# Fitting a minibinder to a DUF3304 domain

An exposed β-strand poses a mixed chemical problem. Its backbone needs hydrogen-bond partners, while the side chains around it may be greasy, polar or charged, and a binder has to suit them all at once. Such a strand ran through the site on this target, a DUF3304 domain-containing protein from Aquabacterium sp. UBA2148.

Target sequence: MLGITGYNYSGRYIDRFSVNGQGGGNVLISEGLSGGGGTTCCIVWRPGTELPVPIFVEWTYGERWNHEKGLKLQDAETHRVEVELKGPVPQNPTVFAVHFYPDNTAQVEVAADYPEPRIKPAELAQGAKP

Starting minibinder, 91 residues: NRLISPKEFARIVMDEMEAVANDPSLTDRQAYEKLAKFIEDLAKKEGYEGLVSVNLNEVDGRAMITVTPKEPELREAFMEELYKRKAEARQ

Predicted complex (target, then binder):
Amino acid sequence: MLGITGYNYSGRYIDRFSVNGQGGGNVLISEGLSGGGGTTCCIVWRPGTELPVPIFVEWTYGERWNHEKGLKLQDAETHRVEVELKGPVPQNPTVFAVHFYPDNTAQVEVAADYPEPRIKPAELAQGAKP
Amino acid sequence: NRLISPKEFARIVMDEMEAVANDPSLTDRQAYEKLAKFIEDLAKKEGYEGLVSVNLNEVDGRAMITVTPKEPELREAFMEELYKRKAEARQ
């Protein structure tokens, strides 16, 4: 069984995401050793699943506001991609991780434990890519 | 009327999730159908009807099965059980 978690390198707060319609919750901007997301349950992972598997990822960036002025700075924005889950899959997987990039793409992986963020905060501020 | 706790319901469901995941005699669709039937019957019996969904996403015979608890108390119970099983697997 896999928990679903998100890693947000986009520079915008993600209000919600889903994987094949399964909700993943919100994803804060990745910071330190955190990808920004909590964990939601569950994918039923079957050993021997043939790869690649197409995965439909949808996410919504939340509205941005200047609350002191009551001024909306940015509208909510939804992105949808089809990506492939590729190998290798570890022997005892526990995590289905979704990585959200500044160019509005996503990548997915199955991992034994929570992976480290792929883009460090300093690199993200400088426009680093995966 | 809930006859078992959310934690016990989650435990029983996850035992079946593991059973269908690890049964090589089942196709992905058969695993989905068996799991969905089990959860529907258990939820009706124990007072959790309609509170857990099972989905199958299938492309070219490659599939992903998800199980979704629909209310906060069940979501918490499922997460606690998941972390418990993850911790036990590391021992």

The binder's second strand paired with the target's Cys42 and Val44, while its helices reached the target's Met1, Cys41, Arg46 and Asp113. All structures and binding changes described here were computed, not observed in an experiment.

Each variant made one change to the reference, meaning the best design up to that point. Residues belong to the binder unless identified as the target's.

1. Arg85Lys changed a third-helix residue that only grazed the target's Met1. Predicted binding was about the same, and the starting design remained the reference. Lysine lay more fully against that methionine and Met14 reached the target's Cys41, while Ala21 drew away from the target's Arg46. Trading one long, positive side chain for another apparently mattered little.

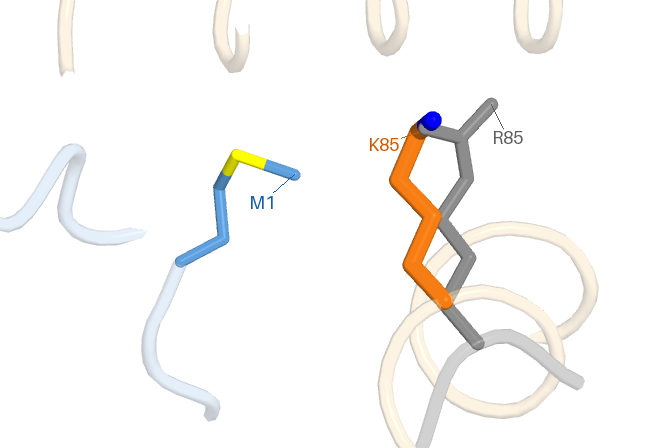
Close-up of Arg85Lys with the target's Met1, showing the old side chain in gray, the new one in orange and the target in blue. Each close-up shows one of several predicted models, with close polar atoms joined by dashes; the discussion ignores those that don't recur across predictions.

2. Lys86Met replaced the next residue along, which rested on the target's Thr94 and formed a salt bridge with its Asp113. The change was predicted to improve binding, and this variant became the reference. Methionine gave up the bridge, kept the threonine contact and reached the target's Tyr114. Nearby, Leu82 picked up the target's Cys41 and Tyr83 its Thr39. A flexible nonpolar chain beside an aromatic ring may have been worth more than the ion pair, especially with Arg90 also available to the aspartate.

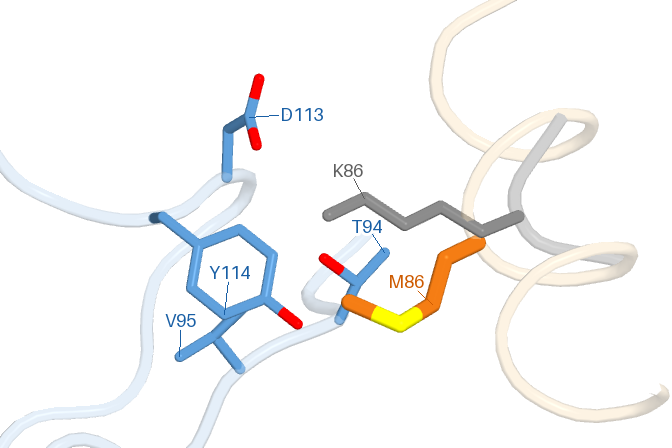
Close-up of Lys86Met with the target's Thr94, Val95, Asp113 and Tyr114.

3. Leu82His altered a third-helix residue nestled against the target's Met1, Cys41 and Cys42. The variant underperformed in silico and was dropped. Histidine touched the target's Leu2, Gly3 and Cys42 and hydrogen-bonded to the backbone of its Gly3 and Thr94, but left its Met1 and Cys41. Met17 and Arg90 also lost contacts. The new hydrogen bonds probably could not repay the cost of putting a polar ring among nonpolar, sulfur-bearing side chains.

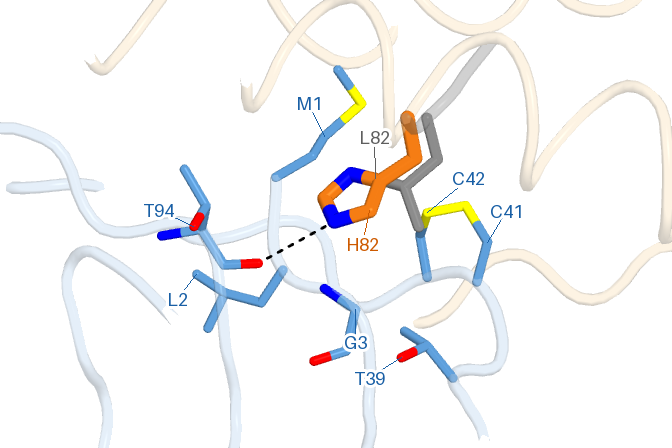
Close-up of Leu82His with target residues including Met1, Gly3, Cys41, Cys42 and Thr94.

4. Met14Phe put a ring in the first helix, where methionine had leaned on the target's Met1. Affinity was expected to stay about level, so the reference stood. Phenylalanine added contacts with the target's Cys41 and Cys42, but Met17 lost the latter and Glu18 lost the target's Met1. The extra bulk seemed merely to redistribute the packing.

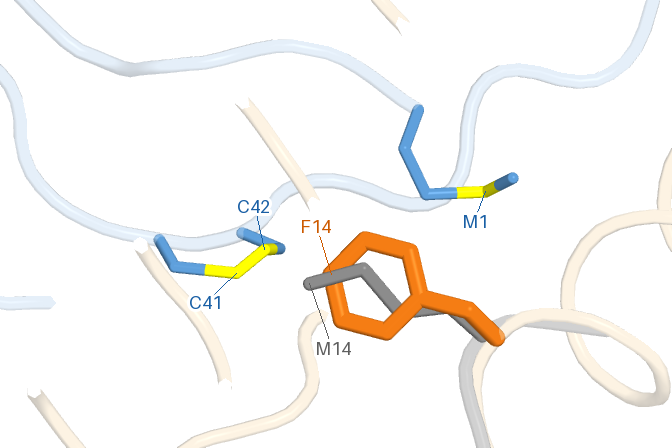
Close-up of Met14Phe with the target's Met1, Cys41 and Cys42.

5. Ala21Gly removed a first-helix methyl group that brushed the target from Val44 to Pro47. Predicted binding hardly moved, and alanine stayed. Glycine made a backbone hydrogen bond to the target's Arg46, which may have offset the loss of those light contacts.

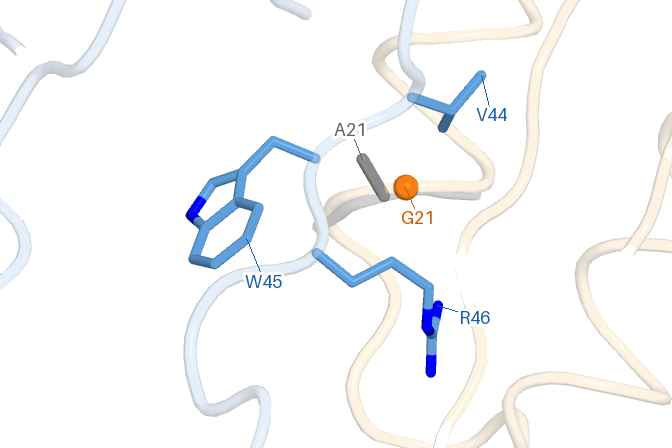
Close-up of Ala21Gly with the target's Val44, Trp45 and Arg46.

6. Val67Ala trimmed a second-strand residue whose backbone hydrogen-bonded to the target's Gln22 and paired with its Cys42. The variant performed much like the reference in silico and was not kept. The glutamine bond disappeared, but the strand pairing survived, suggesting that the main chain did the important work here.

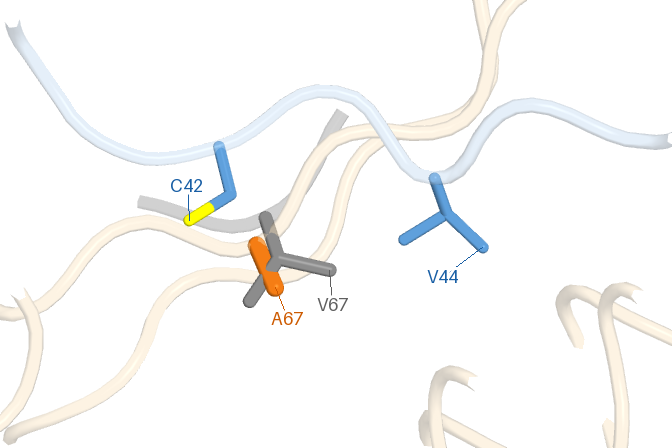
Close-up of Val67Ala with the target's Cys42 and Val44.

7. Thr27Gln lengthened a loop residue at the fringe of the target's Arg46. No real change in affinity was expected, and threonine was retained. Glutamine also just skimmed the arginine, so its added reach found no new partner.

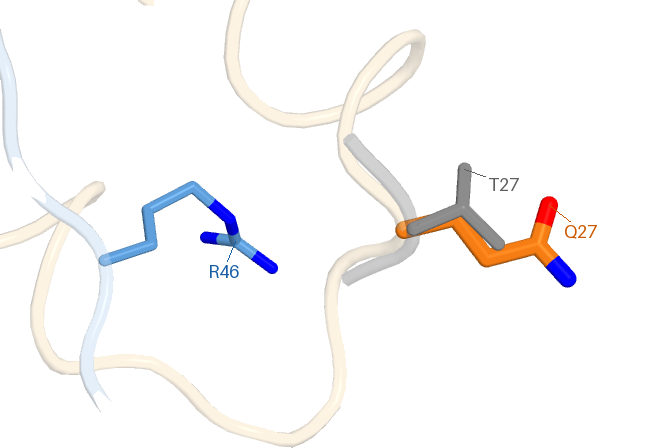
Close-up of Thr27Gln with the target's Arg46.

8. Phe78Tyr added a hydroxyl to a third-helix ring that sat against the target's Cys41. This variant was expected to be a far weaker binder and was discarded. Tyrosine still touched the cysteine, so the contacts did not explain the drop. The hydroxyl may have been crowded, or buried without a hydrogen-bond partner.

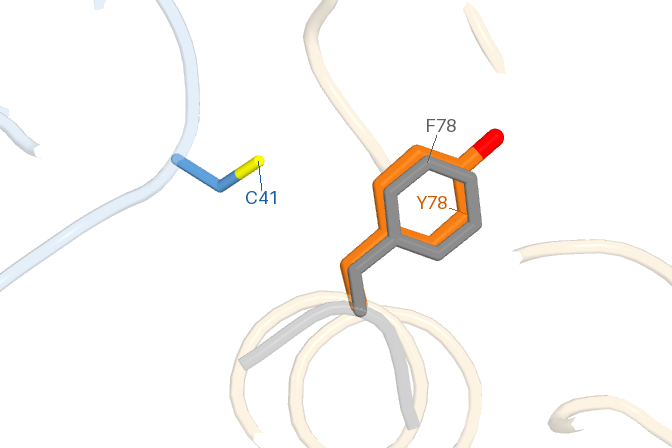
Close-up of Phe78Tyr with the target's Cys41.

9. Pro6Asp introduced a charge in the first helix, at a position with no lasting target contact. Predicted binding was essentially unchanged, and the reference was kept. Aspartate also stayed clear of the target, and Thr68 lost its packing against the target's Gln22 at no evident cost.

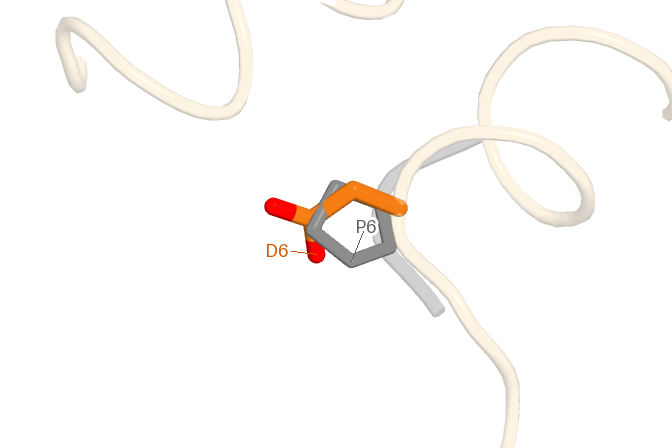
Close-up of Pro6Asp, with no target residue near enough to be drawn.

10. Ile65Glu changed a second-strand residue that met the target's Val44 through both backbone pairing and side-chain contact. It was predicted to impair binding, so isoleucine stayed. Glutamate preserved both interactions, although Arg62 slipped off the target's Val53. A carboxylate is costly to strip of water and probably made a poor neighbor for valine. Glutamate also favors strands less than isoleucine does.

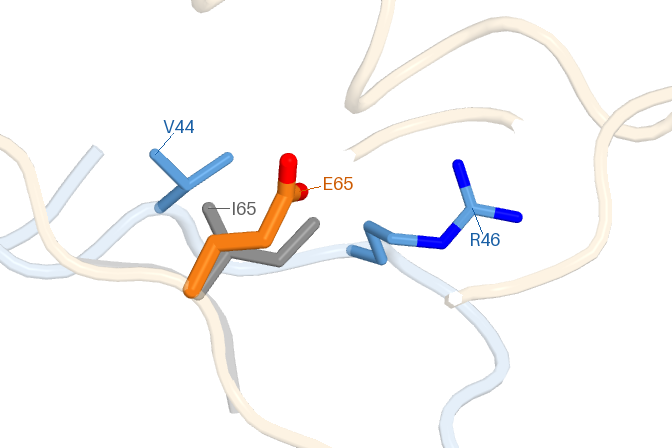
Close-up of Ile65Glu with the target's Val44 and Arg46.

11. Ala31Asn enlarged a second-helix residue lying against the target's Arg46. Predicted binding was weaker, and the change was rejected. Asparagine still touched the arginine, but Val20 lost its backbone hydrogen bond to it, and Met17 lost the target's Cys42. The larger, polar side chain may have disturbed the fit of the neighboring helix.

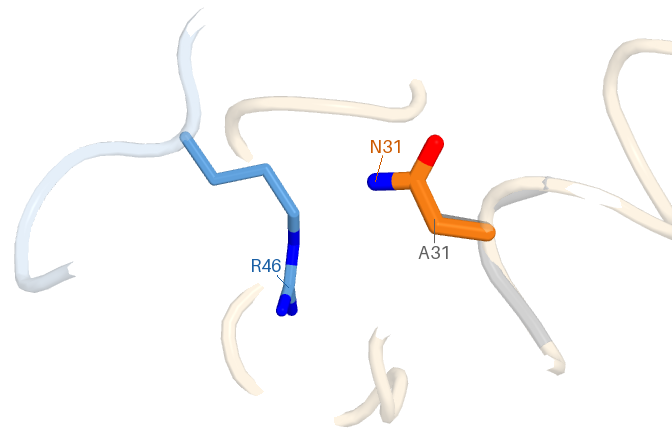
Close-up of Ala31Asn with the target's Arg46.

12. Val20Asp placed an acid at the first-helix position whose backbone hydrogen-bonded to the target's Arg46. The variant was expected to bind about as well as the reference, which it did not replace. Aspartate kept the backbone bond but formed no salt bridge. Putting opposite charges near each other was evidently not enough.

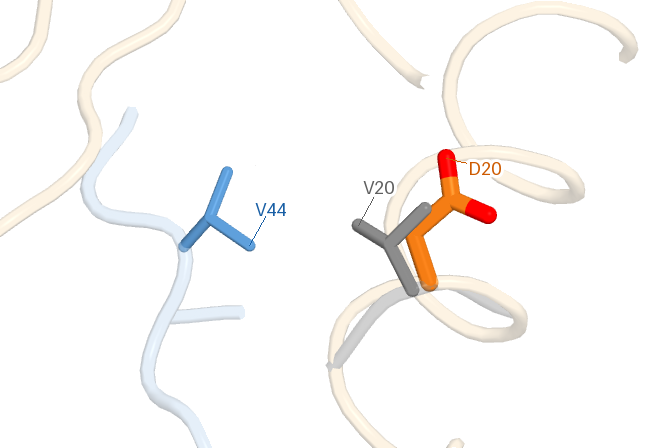
Close-up of Val20Asp with the target's Val44.

13. Leu26Ile moved the branch point of a loop residue that also bound the target's Arg46 through its backbone. The two designs were about even in silico, and leucine stayed. The hydrogen bond persisted, as suited an interaction that did not involve the side chain.

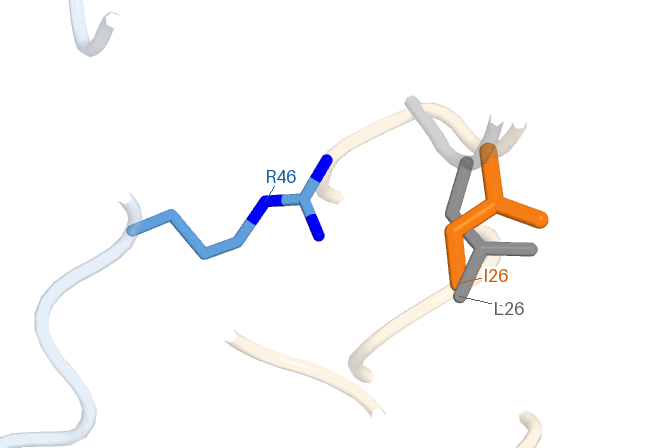
Close-up of Leu26Ile with the target's Arg46.

14. Asn57Phe replaced a first-strand residue that touched and hydrogen-bonded to the target's Asn20. The change was expected to enhance affinity, and the variant became the reference, carrying Met86 with it. Phenylalanine lost the hydrogen bond but still lay against the asparagine and now reached the target's Phe56. Arg62 gained a hydrogen bond to the backbone of the target's Glu50, while Thr68 packed less against its Gln22. Contact between aromatic rings plausibly outweighed a polar bond that water could also supply.

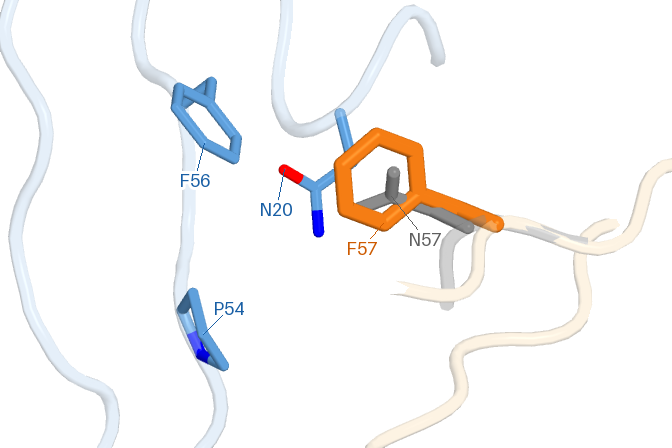
Close-up of Asn57Phe with the target's Asn20, Pro54 and Phe56.

15. Val67Leu enlarged the strand residue paired with the target's Cys42. Predicted binding stayed about where it was, and valine remained. Leucine kept the pairing and added a backbone bond to the target's Gln22. Asp23 took over from Val20 in bonding to the target's Arg46, and Arg62 lost its bond to the target's Glu50. These exchanges apparently balanced out.

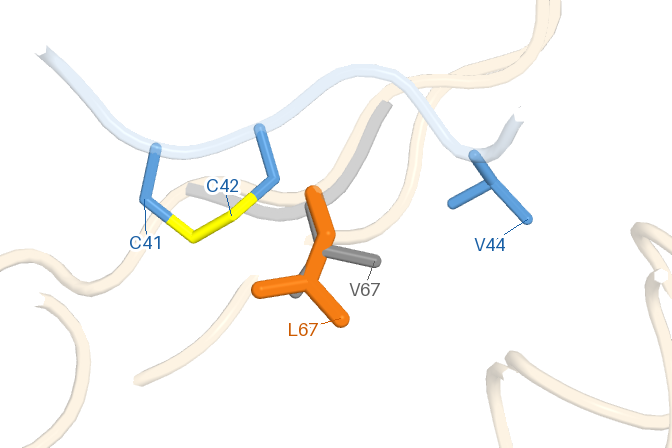
Close-up of Val67Leu with the target's Cys41, Cys42 and Val44.

16. Ala87Lys put a long, charged chain at a third-helix position that had no consistent contact with the target. It was predicted to make little difference and was not carried forward. Lysine found no steady partner either, presumably because it faced away from the interface.

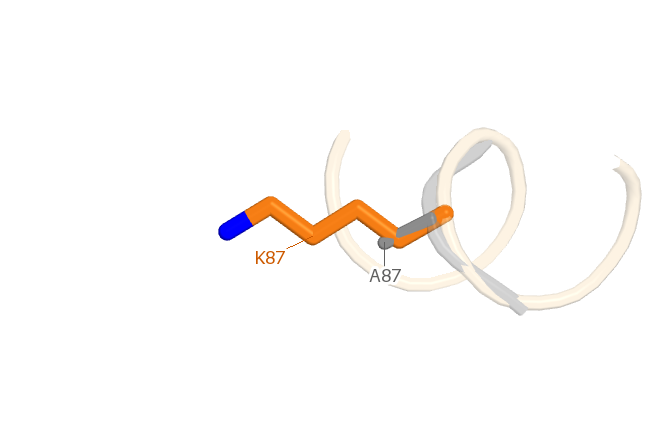
Close-up of Ala87Lys, with no target residue near enough to be drawn.

17. Val67Ala, now in the design containing Phe57, again shortened the residue paired with the target's Cys42. Expected affinity was similar to that of the reference, which was retained. The pairing held, though Arg62 lost its hydrogen bond to the target's Glu50. With alanine, valine and leucine all comparable, side-chain size seemed unimportant over this range.

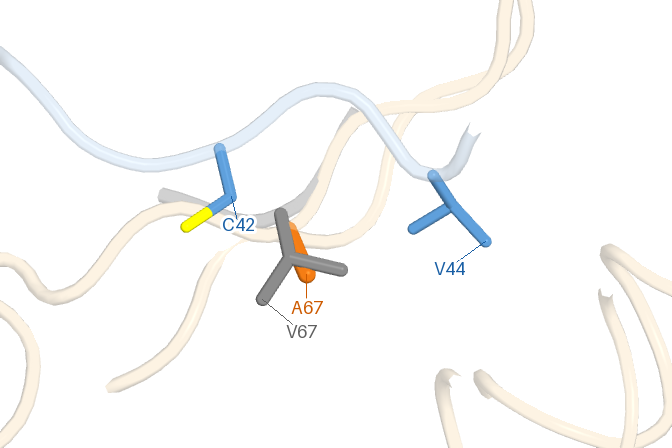
Close-up of Val67Ala in the Phe57 design, with the target's Cys42 and Val44.

18. Arg85Val shortened and neutralized a residue that, in this reference, rested against the target's Met1. The variant was on a par with the reference in silico, so arginine stayed. Valine made only glancing contact with the methionine. Arg62 traded its bond to the target's Glu50 for contact with its Pro52, and Tyr83 left the target's Thr39. Together with the lysine variant, this suggested that neither length nor charge was critical here.

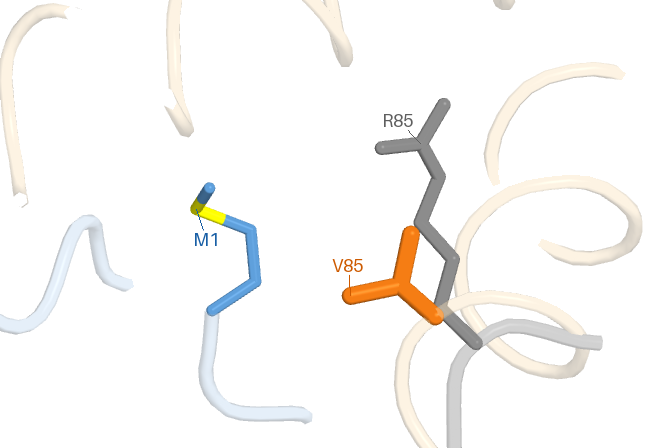
Close-up of Arg85Val with the target's Met1.

The best design overall combined Lys86Met and Asn57Phe. It was expected to be a far stronger binder than the starting design, and its interface was predicted with confidence.

Final sequence: NRLISPKEFARIVMDEMEAVANDPSLTDRQAYEKLAKFIEDLAKKEGYEGLVSVNLFEVDGRAMITVTPKEPELREAFMEELYKRMAEARQ

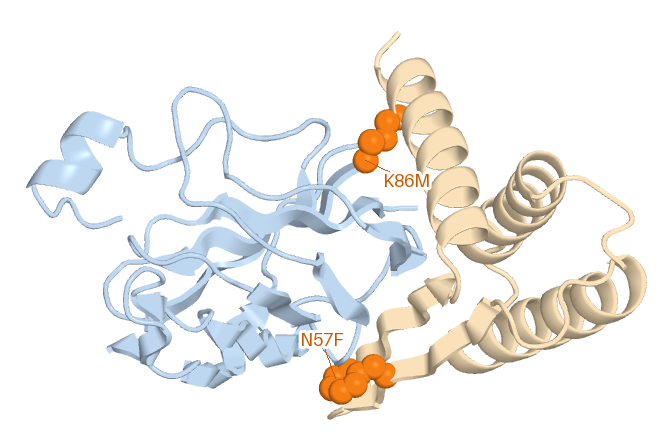
The whole final complex, with the target in pale blue, the binder in pale orange and the side chains that differ from the start as orange spheres.

## What the predictions favored

The modelled interface rested on strand pairing, with binder positions 65 and 67 meeting the target's Val44 and Cys42. Position 65 favored nonpolar isoleucine over glutamate, whereas 67 accepted alanine, valine or leucine. Beside the strand, the target's patch of Met1, Cys41 and Cys42 favored hydrophobic partners, with phenylalanine at 78, leucine at 82 and either methionine or phenylalanine at 14.

The target's Arg46 was held by a salt bridge from Asp28 and backbone bonds from positions 20 and 26, with a small alanine favored at 31. Arg62 and Arg90 paired with the target's Glu50 and Asp113, although these salt bridges were not tested directly.

Both predicted gains came from exchanging a polar interaction for nonpolar contact with a target aromatic ring: methionine at 86 against the target's Tyr114, and phenylalanine at 57 against its Phe56. The changes tried at peripheral positions 6, 27, 85 and 87 made little difference. The predictions argued against glutamate at 65, histidine at 82, asparagine at 31 and, most strongly, tyrosine at 78.